The binder covers a largely helical face of a carrier domain-containing protein from Eubacteriales, where exposed hydrophobic side chains lie beside several acidic ones. All structures and outcomes here come from computation, and no affinity has been measured.

Target sequence: MDIRLSIMKVLDEMGIYTTDINLKEDIDLTKYIADSIMFISFVVDLEEKLKIEIPDELLQVKNIVSLNGFANSIELLIK

Starting binder, a 93-residue minibinder: SEEDEEERREYREYMRFLRRAIRLLERLLRELEEEEPDEETRREIEFLRILIEEIRREQRQGRREGPSPHVRRALDFFFAQQQAELAEERRRQ

Predicted starting complex, target first:
Amino acid sequence: MDIRLSIMKVLDEMGIYTTDINLKEDIDLTKYIADSIMFISFVVDLEEKLKIEIPDELLQVKNIVSLNGFANSIELLIK
Amino acid sequence: SEEDEEERREYREYMRFLRRAIRLLERLLRELEEEEPDEETRREIEFLRILIEEIRREQRQGRREGPSPHVRRALDFFFAQQQAELAEERRRQ
């Protein structure tokens, strides 16, 4: 399962404009998740798509400044 | 019917949203209390406690109309705290 692609799909399904994102580079998700409601919705939608519960400790805005870092943390939860 | 199933799905999704929001707000409340709050922080803690109780009341009532002003205000406070922490970390680097 490619967690980074799942994250991008959730953003797309939320209606967030992502056409300029280059996944060859690390991405700061705070550029796209700009308010509190979007942040919680993103988390819930991602948990539903992946069928997991993300620990509260990972649900901090500082943990989504790196798409690669966030995706790696989630991969460790699934393993 | 499909309309009934869609309505039940939307309700479940919103309840998951509220549950997640409340957990994060309660974590923030605990963090603020542990930092030996000054007077301004004590007022923020009291404000947040009131908002969380209002959100819990909305949860118990089964509201399905989306985030109320109470939910939005509490989550905006949470998000501002998160942004302040991020800025502080960047300053230290």
């Amino acid at each position: 399962m490619d967690i980074r692609l799942s994250i991008m799909k959730v953003l797309d399904e939320m209606g967030i404009y992502t056409t300029d994102i280059n996944l060859k580079e690390d991405i700061d998700l705070t550029k796209y998740i700009a308010d509190s409601i979007m942040f919680i919705s993103f988390v819930v939608d991602l948990e539903e798509k992946l069928k997991i519960e993300i620990p509260d400790e990972l649900l901090q805005v500082k943990n989504i400044v790196s798409l690669n870092g966030f995706a790696n943390s989630i991969e460790l939860l699934i393993k | 019917s499909e309309e009934d199933e869609e309505e039940r799905r939307e309700y479940r999704e919103y309840m998951r949203f509220l549950r997640r929001a409340i957990r994060l707000l309660e974590r923030l409340l605990r963090e603020l209390e542990e930092e030996e709050p000054d007077e301004e922080t004590r007022r923020e803690i009291e404000f947040l406690r009131i908002l969380i109780e209002e959100i819990r009341r909305e949860q118990r009532q089964g509201r399905r109309e989306g985030p109320s002003p109470h939910v939005r205000r509490a989550l905006d406070f949470f998000f501002a705290q998160q942004q302040a922490e991020l800025a502080e970390e960047r300053r230290r680097q």

The binder meets this surface mainly through helices 1 and 3. Each trial makes one or two swaps in the baseline, the best design up to that point, and is compared with it.

## Trial 1

Carrying L24→F and R27→K, the binder is predicted to attach to the target much less firmly. In the baseline, both helix 1 residues lie against target D56, and L24 also touches target L59. The variant has no reliable modelled pose. A phenyl ring may crowd the leucine's site, but the two swaps cannot be judged separately, and neither is kept.

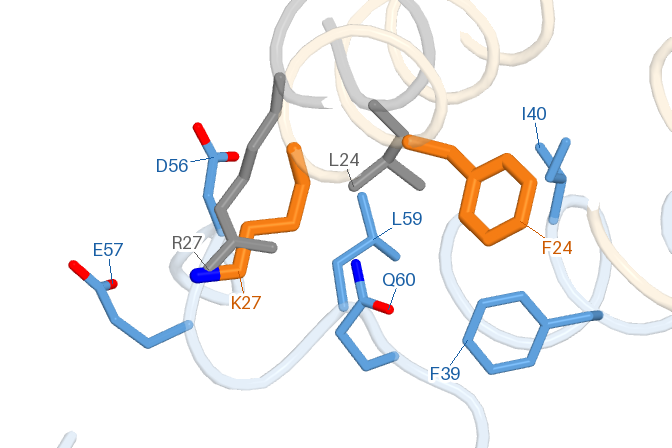
L24→F and R27→K near target D56, E57 and L59, with old side chains in gray, new ones in orange and target residues in blue. Here and below, any dashes link polar atoms that lie close in one sampled model; a bond that most other predictions lack is treated as absent in the text.

## Trial 2

F17→Y with P67→H likely gives a far poorer binder than the baseline. F17, in helix 1, rests on target I37, I40 and S41, while P67 reaches I37 from a loop. No dependable complex emerges. Both swaps bring polar groups to a mostly nonpolar patch, which may explain the loss, and both are discarded.

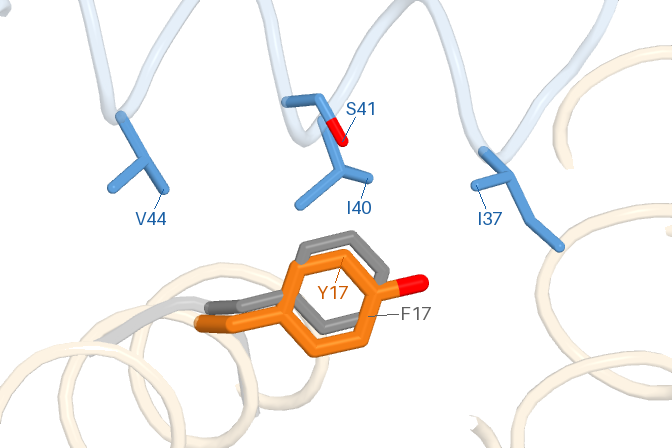
F17→Y beside target I37, I40, S41 and V44.

## Trial 3

Predicted affinity with Q82→L is severely compromised. Q82, in helix 3, lies against target Q60 and V61 and forms a hydrogen bond to the V61 backbone. Leucine touches target F39 and V61 but cannot make that bond. Nearby, binder F79 loses target V61, and binder L86 shifts from target K62 and V65 onto V61. The glutamine, which stays, probably helps hold this helix in position.

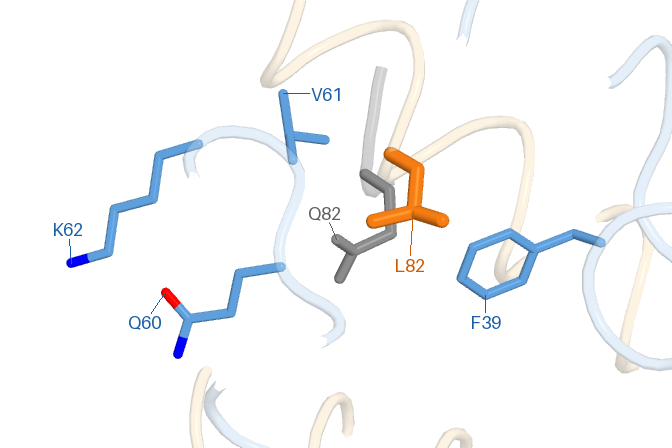
Q82→L beside target F39, Q60, V61 and K62.

## Trial 4

The binder carrying R27→E greatly underperforms the baseline in predicted binding. R27 lies against target D56, with target E57 next door, and the glutamate variant cannot be placed with confidence. Repulsion between neighbouring carboxylates is a plausible cause. Arginine is retained.

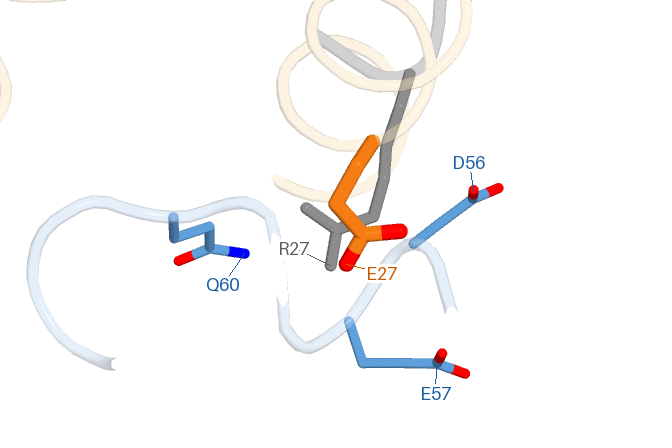
R27→E near target D56, E57 and Q60.

## Trial 5

For R16→E, modelled binding deteriorates relative to the baseline. R16, in helix 1, touches target V44 and forms a salt bridge with target E48. Glutamate keeps the V44 contact but loses the bridge. A new bridge between binder R19 and target E53 apparently does not make up for the charge reversal, so R16 stays.

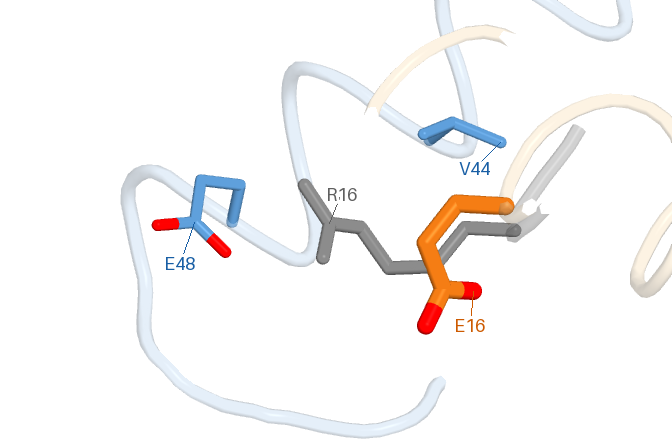
R16→E beside target V44 and E48.

## Trial 6

Following Q82→I, predicted binding is sharply reduced, and the model settles on no trustworthy pose. Like leucine, isoleucine lacks the amide that bonds to the backbone of target V61. Two hydrophobic replacements with similar outcomes suggest that this hydrogen bond is worth more than added nonpolar surface. The swap is dropped.

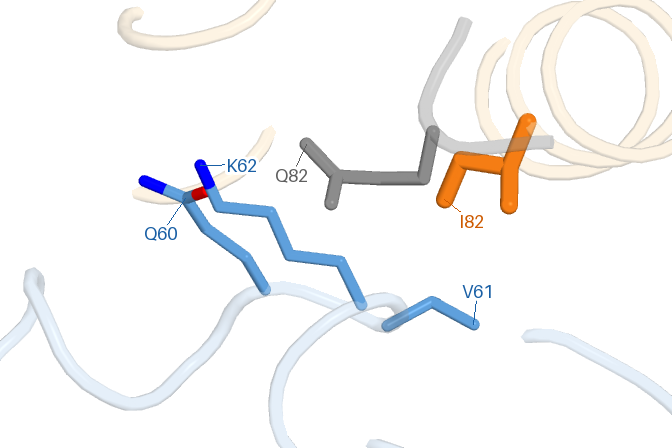
Q82→I near target Q60, V61 and K62.

## Trial 7

Carrying R92→N, the binder is expected to attach about as firmly as the baseline. Position 92 lies at the far end of helix 3, and neither side chain makes a lasting contact with the target, which fits the neutral result. The baseline keeps R92.

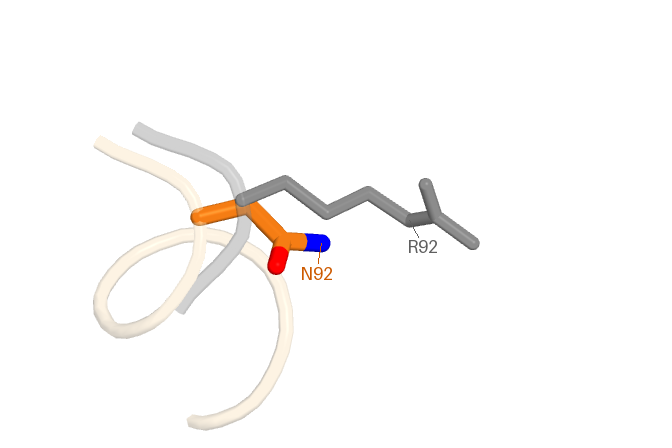
R92→N, with no target residue close enough to be drawn.

## Trial 8

F17→I together with F78→M is likely a much poorer binder than the baseline. Isoleucine keeps target I40 and S41 but trades I37 for V44. In helix 3, F78 rests on target F39, whereas methionine finds no stable partner. Binder R20 also moves from target V44 to L59, and binder E13 sits close to the like-charged target D45. Losing either aromatic ring could account for the decline, and neither swap is adopted.

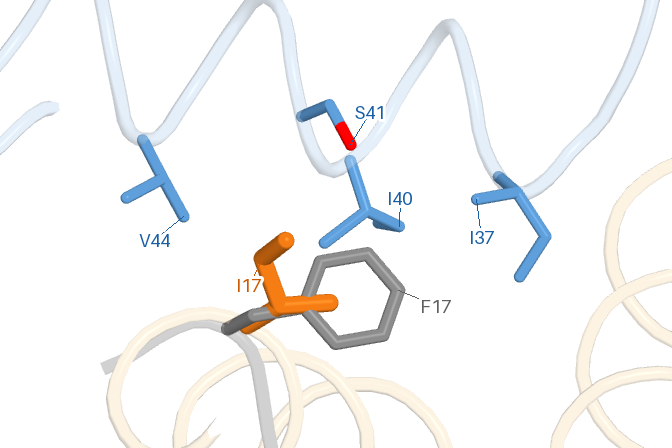
F17→I beside target I37, I40, S41 and V44.

## Trial 9

Computed affinity with F17→T is heavily compromised, with no credible bound arrangement. This single swap isolates position 17. Threonine is small, polar and a poor helix former, and it probably cannot cover target I37, I40 and S41 as the phenyl ring does. F17 remains.

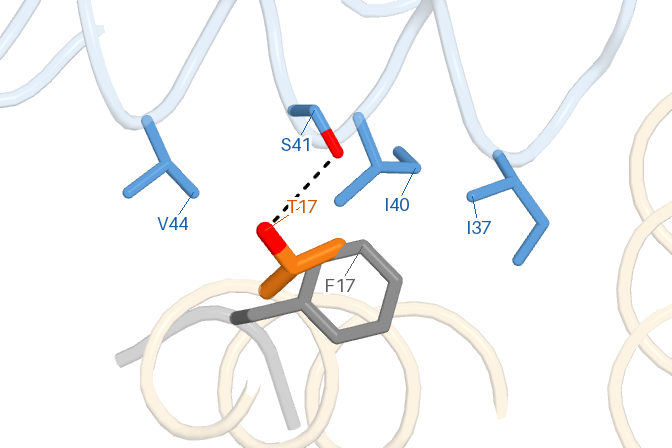
F17→T near target I37, I40, S41 and V44.

## Trial 10

The design carrying F78→H falls far short of the baseline in predicted binding. Phenylalanine here meets another aromatic ring, target F39, while the histidine variant yields no reliable complex. Histidine is aromatic too, but smaller and more polar, so the site seems to need hydrophobic surface as well as a ring. The swap is rejected.

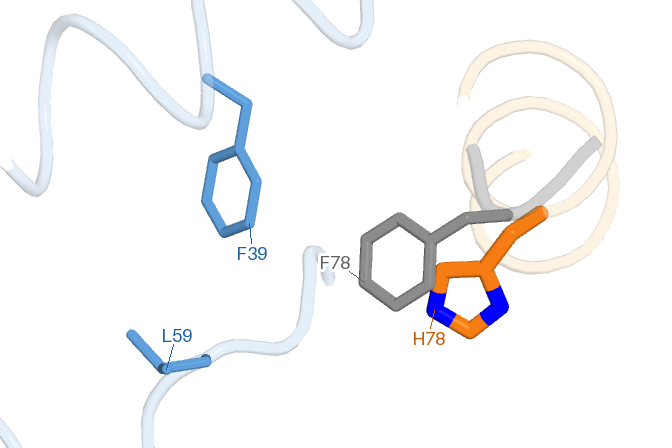
F78→H near target F39 and L59.

## Trial 11

With L75→A and L86→I, predicted binding deteriorates steeply. In the baseline's helix 3, L75 contacts target I40, and L86 contacts target K62 and V65. The variant's placement is uncertain. Alanine may leave a gap over I40, and β-branched isoleucine may suit the helix less well, but their shares of the loss are unknown. Both leucines stay.

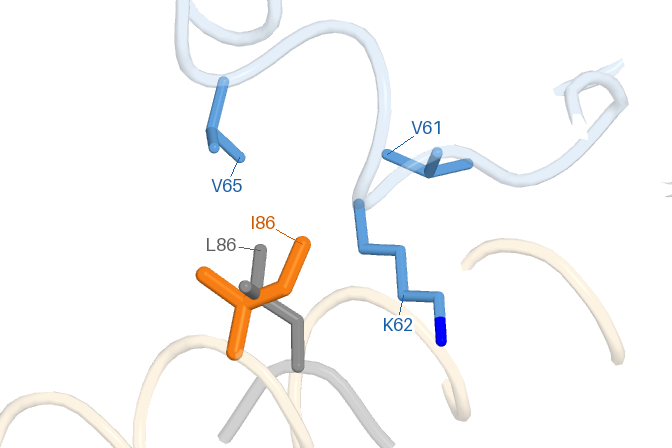
L86→I near target V61, K62 and V65.

## Trial 12

Following F17→N, modelled binding is greatly reduced, and no convincing pose is found. Asparagine puts a short polar amide where the ring lay over target I37 and I40. As with threonine, the loss of hydrophobic cover is the likely cause, and the baseline is unchanged.

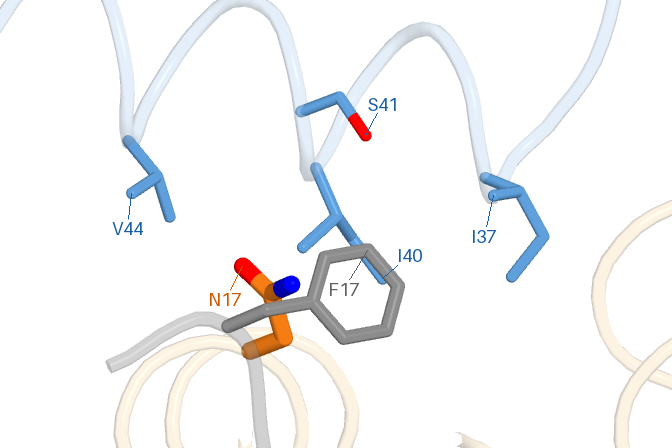
F17→N near target I37, I40, S41 and V44.

## Trial 13

Carrying L24→E, the binder is predicted to hold the target far less firmly. L24 sits against target D56 and L59, and without it the model gives no dependable docking. Glutamate plausibly suits neither neighbour, since it would repel the aspartate and place a charge against the leucine. L24 is retained.

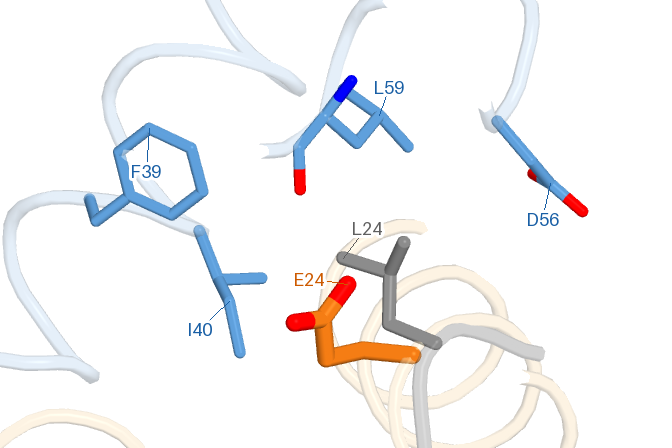
L24→E near target F39, I40, D56 and L59.

## Trial 14

F17→M with R23→N likely makes a far weaker binder than the baseline. The swaps remove the ring over target I37 and I40 and the helix 1 arginine that forms salt bridges with target E53 and D56. With no reliable pose and two changes at once, methionine's own effect remains unresolved. Neither swap is carried forward.

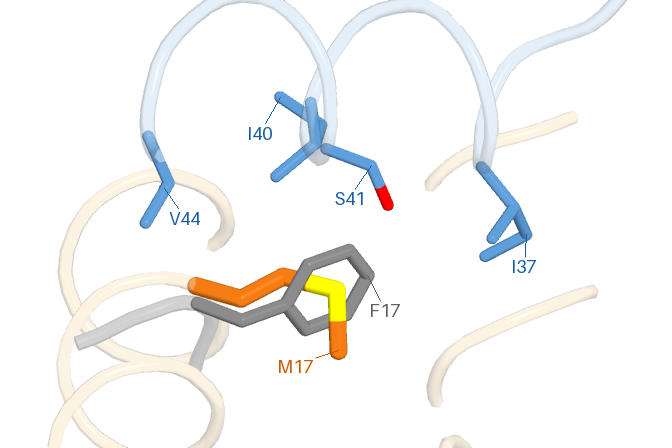
F17→M near target I37, I40, S41 and V44.

## Trial 15

Predicted affinity with E13→R is improved. E13, in helix 1, has no persistent target contact, whereas arginine forms a salt bridge with target D45. The gain probably comes from replacing a like charge near this aspartate with a complementary one. This design becomes the baseline.

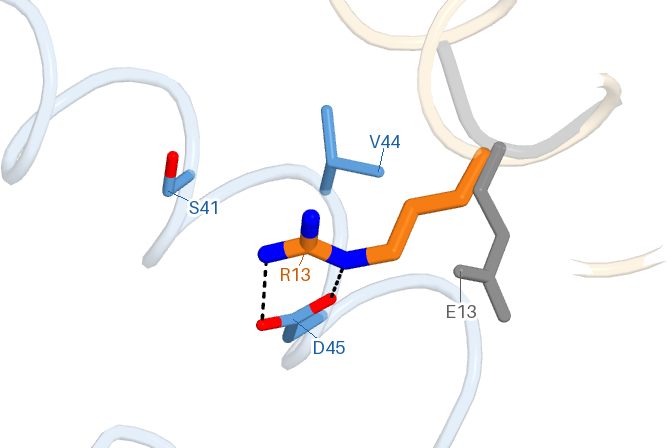
E13→R beside target S41, V44 and D45.

## Trial 16

The binder carrying L75→Y is computed to underperform the new baseline by a wide margin. Leucine fits against target I40, but the tyrosine variant has no well-defined bound position. Its larger, rigid side chain may not fit the space, and the swap is not kept.

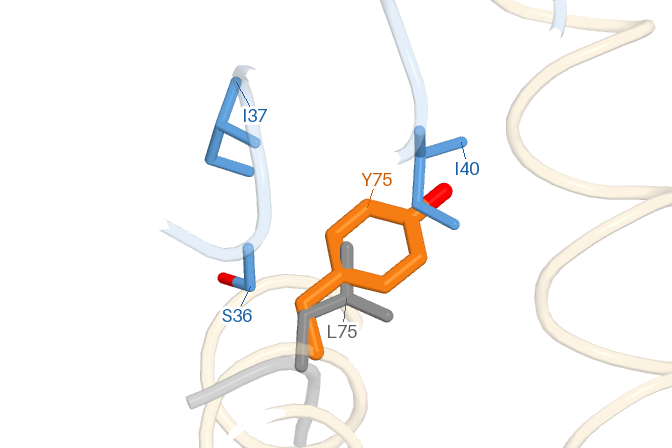
L75→Y near target S36, I37 and I40.

## Trial 17

For F17→V with L86→F, expected binding deteriorates greatly. Valine touches target I40 and V44 but gives up I37 and S41, while F86 keeps the leucine's partners, target K62 and V65. Binder F79 also loses target A34 and D35, and binder Q82 loses its hydrogen bond to the target V61 backbone. Both helices thus appear less well seated, though neither swap can be singled out. Both are discarded.

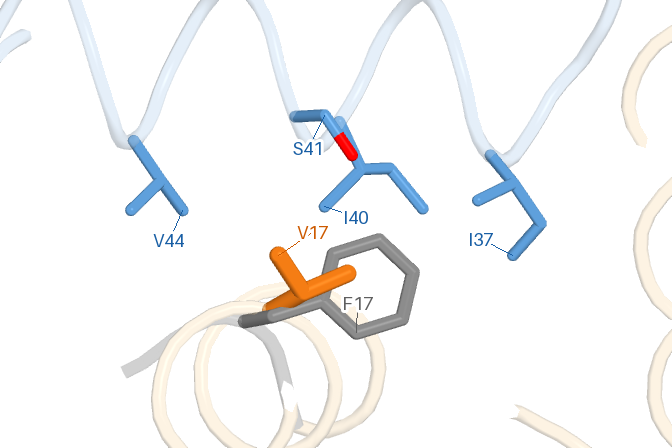
F17→V beside target I37, I40, S41 and V44.

## Trial 18

Following R20→K and F79→Y, predicted binding is enhanced. In helix 1, lysine preserves the arginine's salt bridges with target E47 and D56. It gives up target V44 and a hydrogen bond to the target I54 backbone, and lies instead against target I40, V43 and L59.

In helix 3, tyrosine keeps target A34, D35, S36 and V61, loses F39, and adds a hydrogen bond to the backbone of target I33. The hydrogen bond to target S36 passes from binder D76 to the backbone of binder L75. The lysine's nonpolar contacts and the tyrosine's hydroxyl could each contribute, but neither is tested alone. Both swaps are kept.

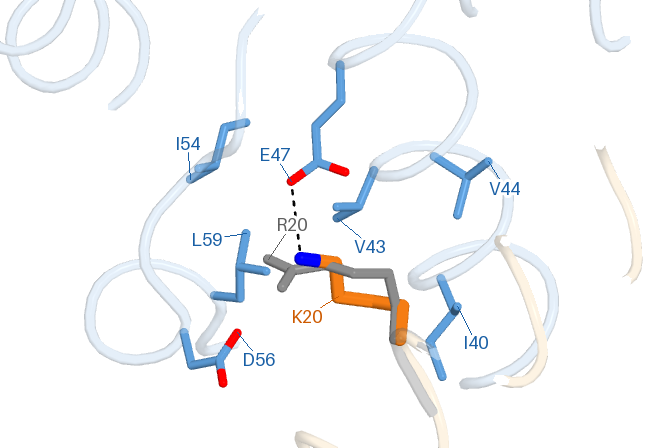
R20→K among target I40, V43, V44, E47, I54, D56 and L59.

## The resulting design

The best design overall carries E13→R, R20→K and F79→Y. Its modelled interface is confident, and it is predicted to bind far better than the starting binder.

Final sequence: SEEDEEERREYRRYMRFLRKAIRLLERLLRELEEEEPDEETRREIEFLRILIEEIRREQRQGRREGPSPHVRRALDFFYAQQQAELAEERRRQ

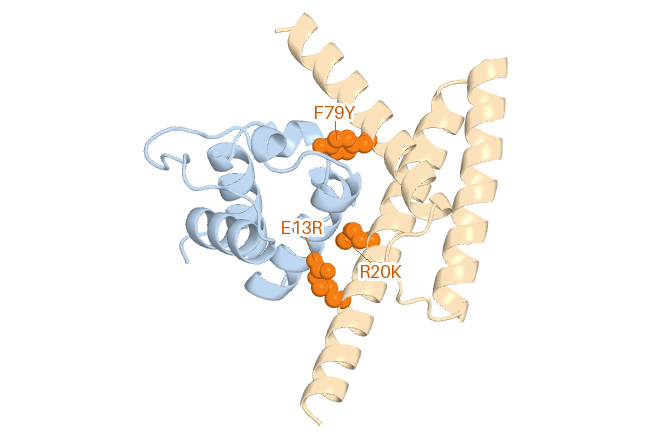
The whole final complex, with the target in pale blue, the binder in pale orange and side chains that differ from the start as orange spheres.

The predictions favor a closely fitted hydrophobic centre: binder F17 over target I37 and I40, L24 against target L59, L75 on target I40, and F78 on target F39. Further along helix 3, binder L86 covers target K62 and V65, although it is changed only alongside other swaps.

Around this centre, the models favor positive side chains on helix 1 facing the target's acids. Binder R13 pairs with target D45, K20 with E47 and D56, R23 with E53 and D56, and R27 with E57. Arginine also fares better than glutamate at binder position 16, though it makes no steady contact in the final model. On helix 3, the favored residues include two that hydrogen-bond to the target backbone: Q82 to V61, and Y79, supported only together with K20, to I33.

The predictions argue against glutamate at binder positions 13, 16, 24 and 27, small polar residues at 17, histidine at 78, tyrosine at 75, and aliphatic replacements for the glutamine at 82.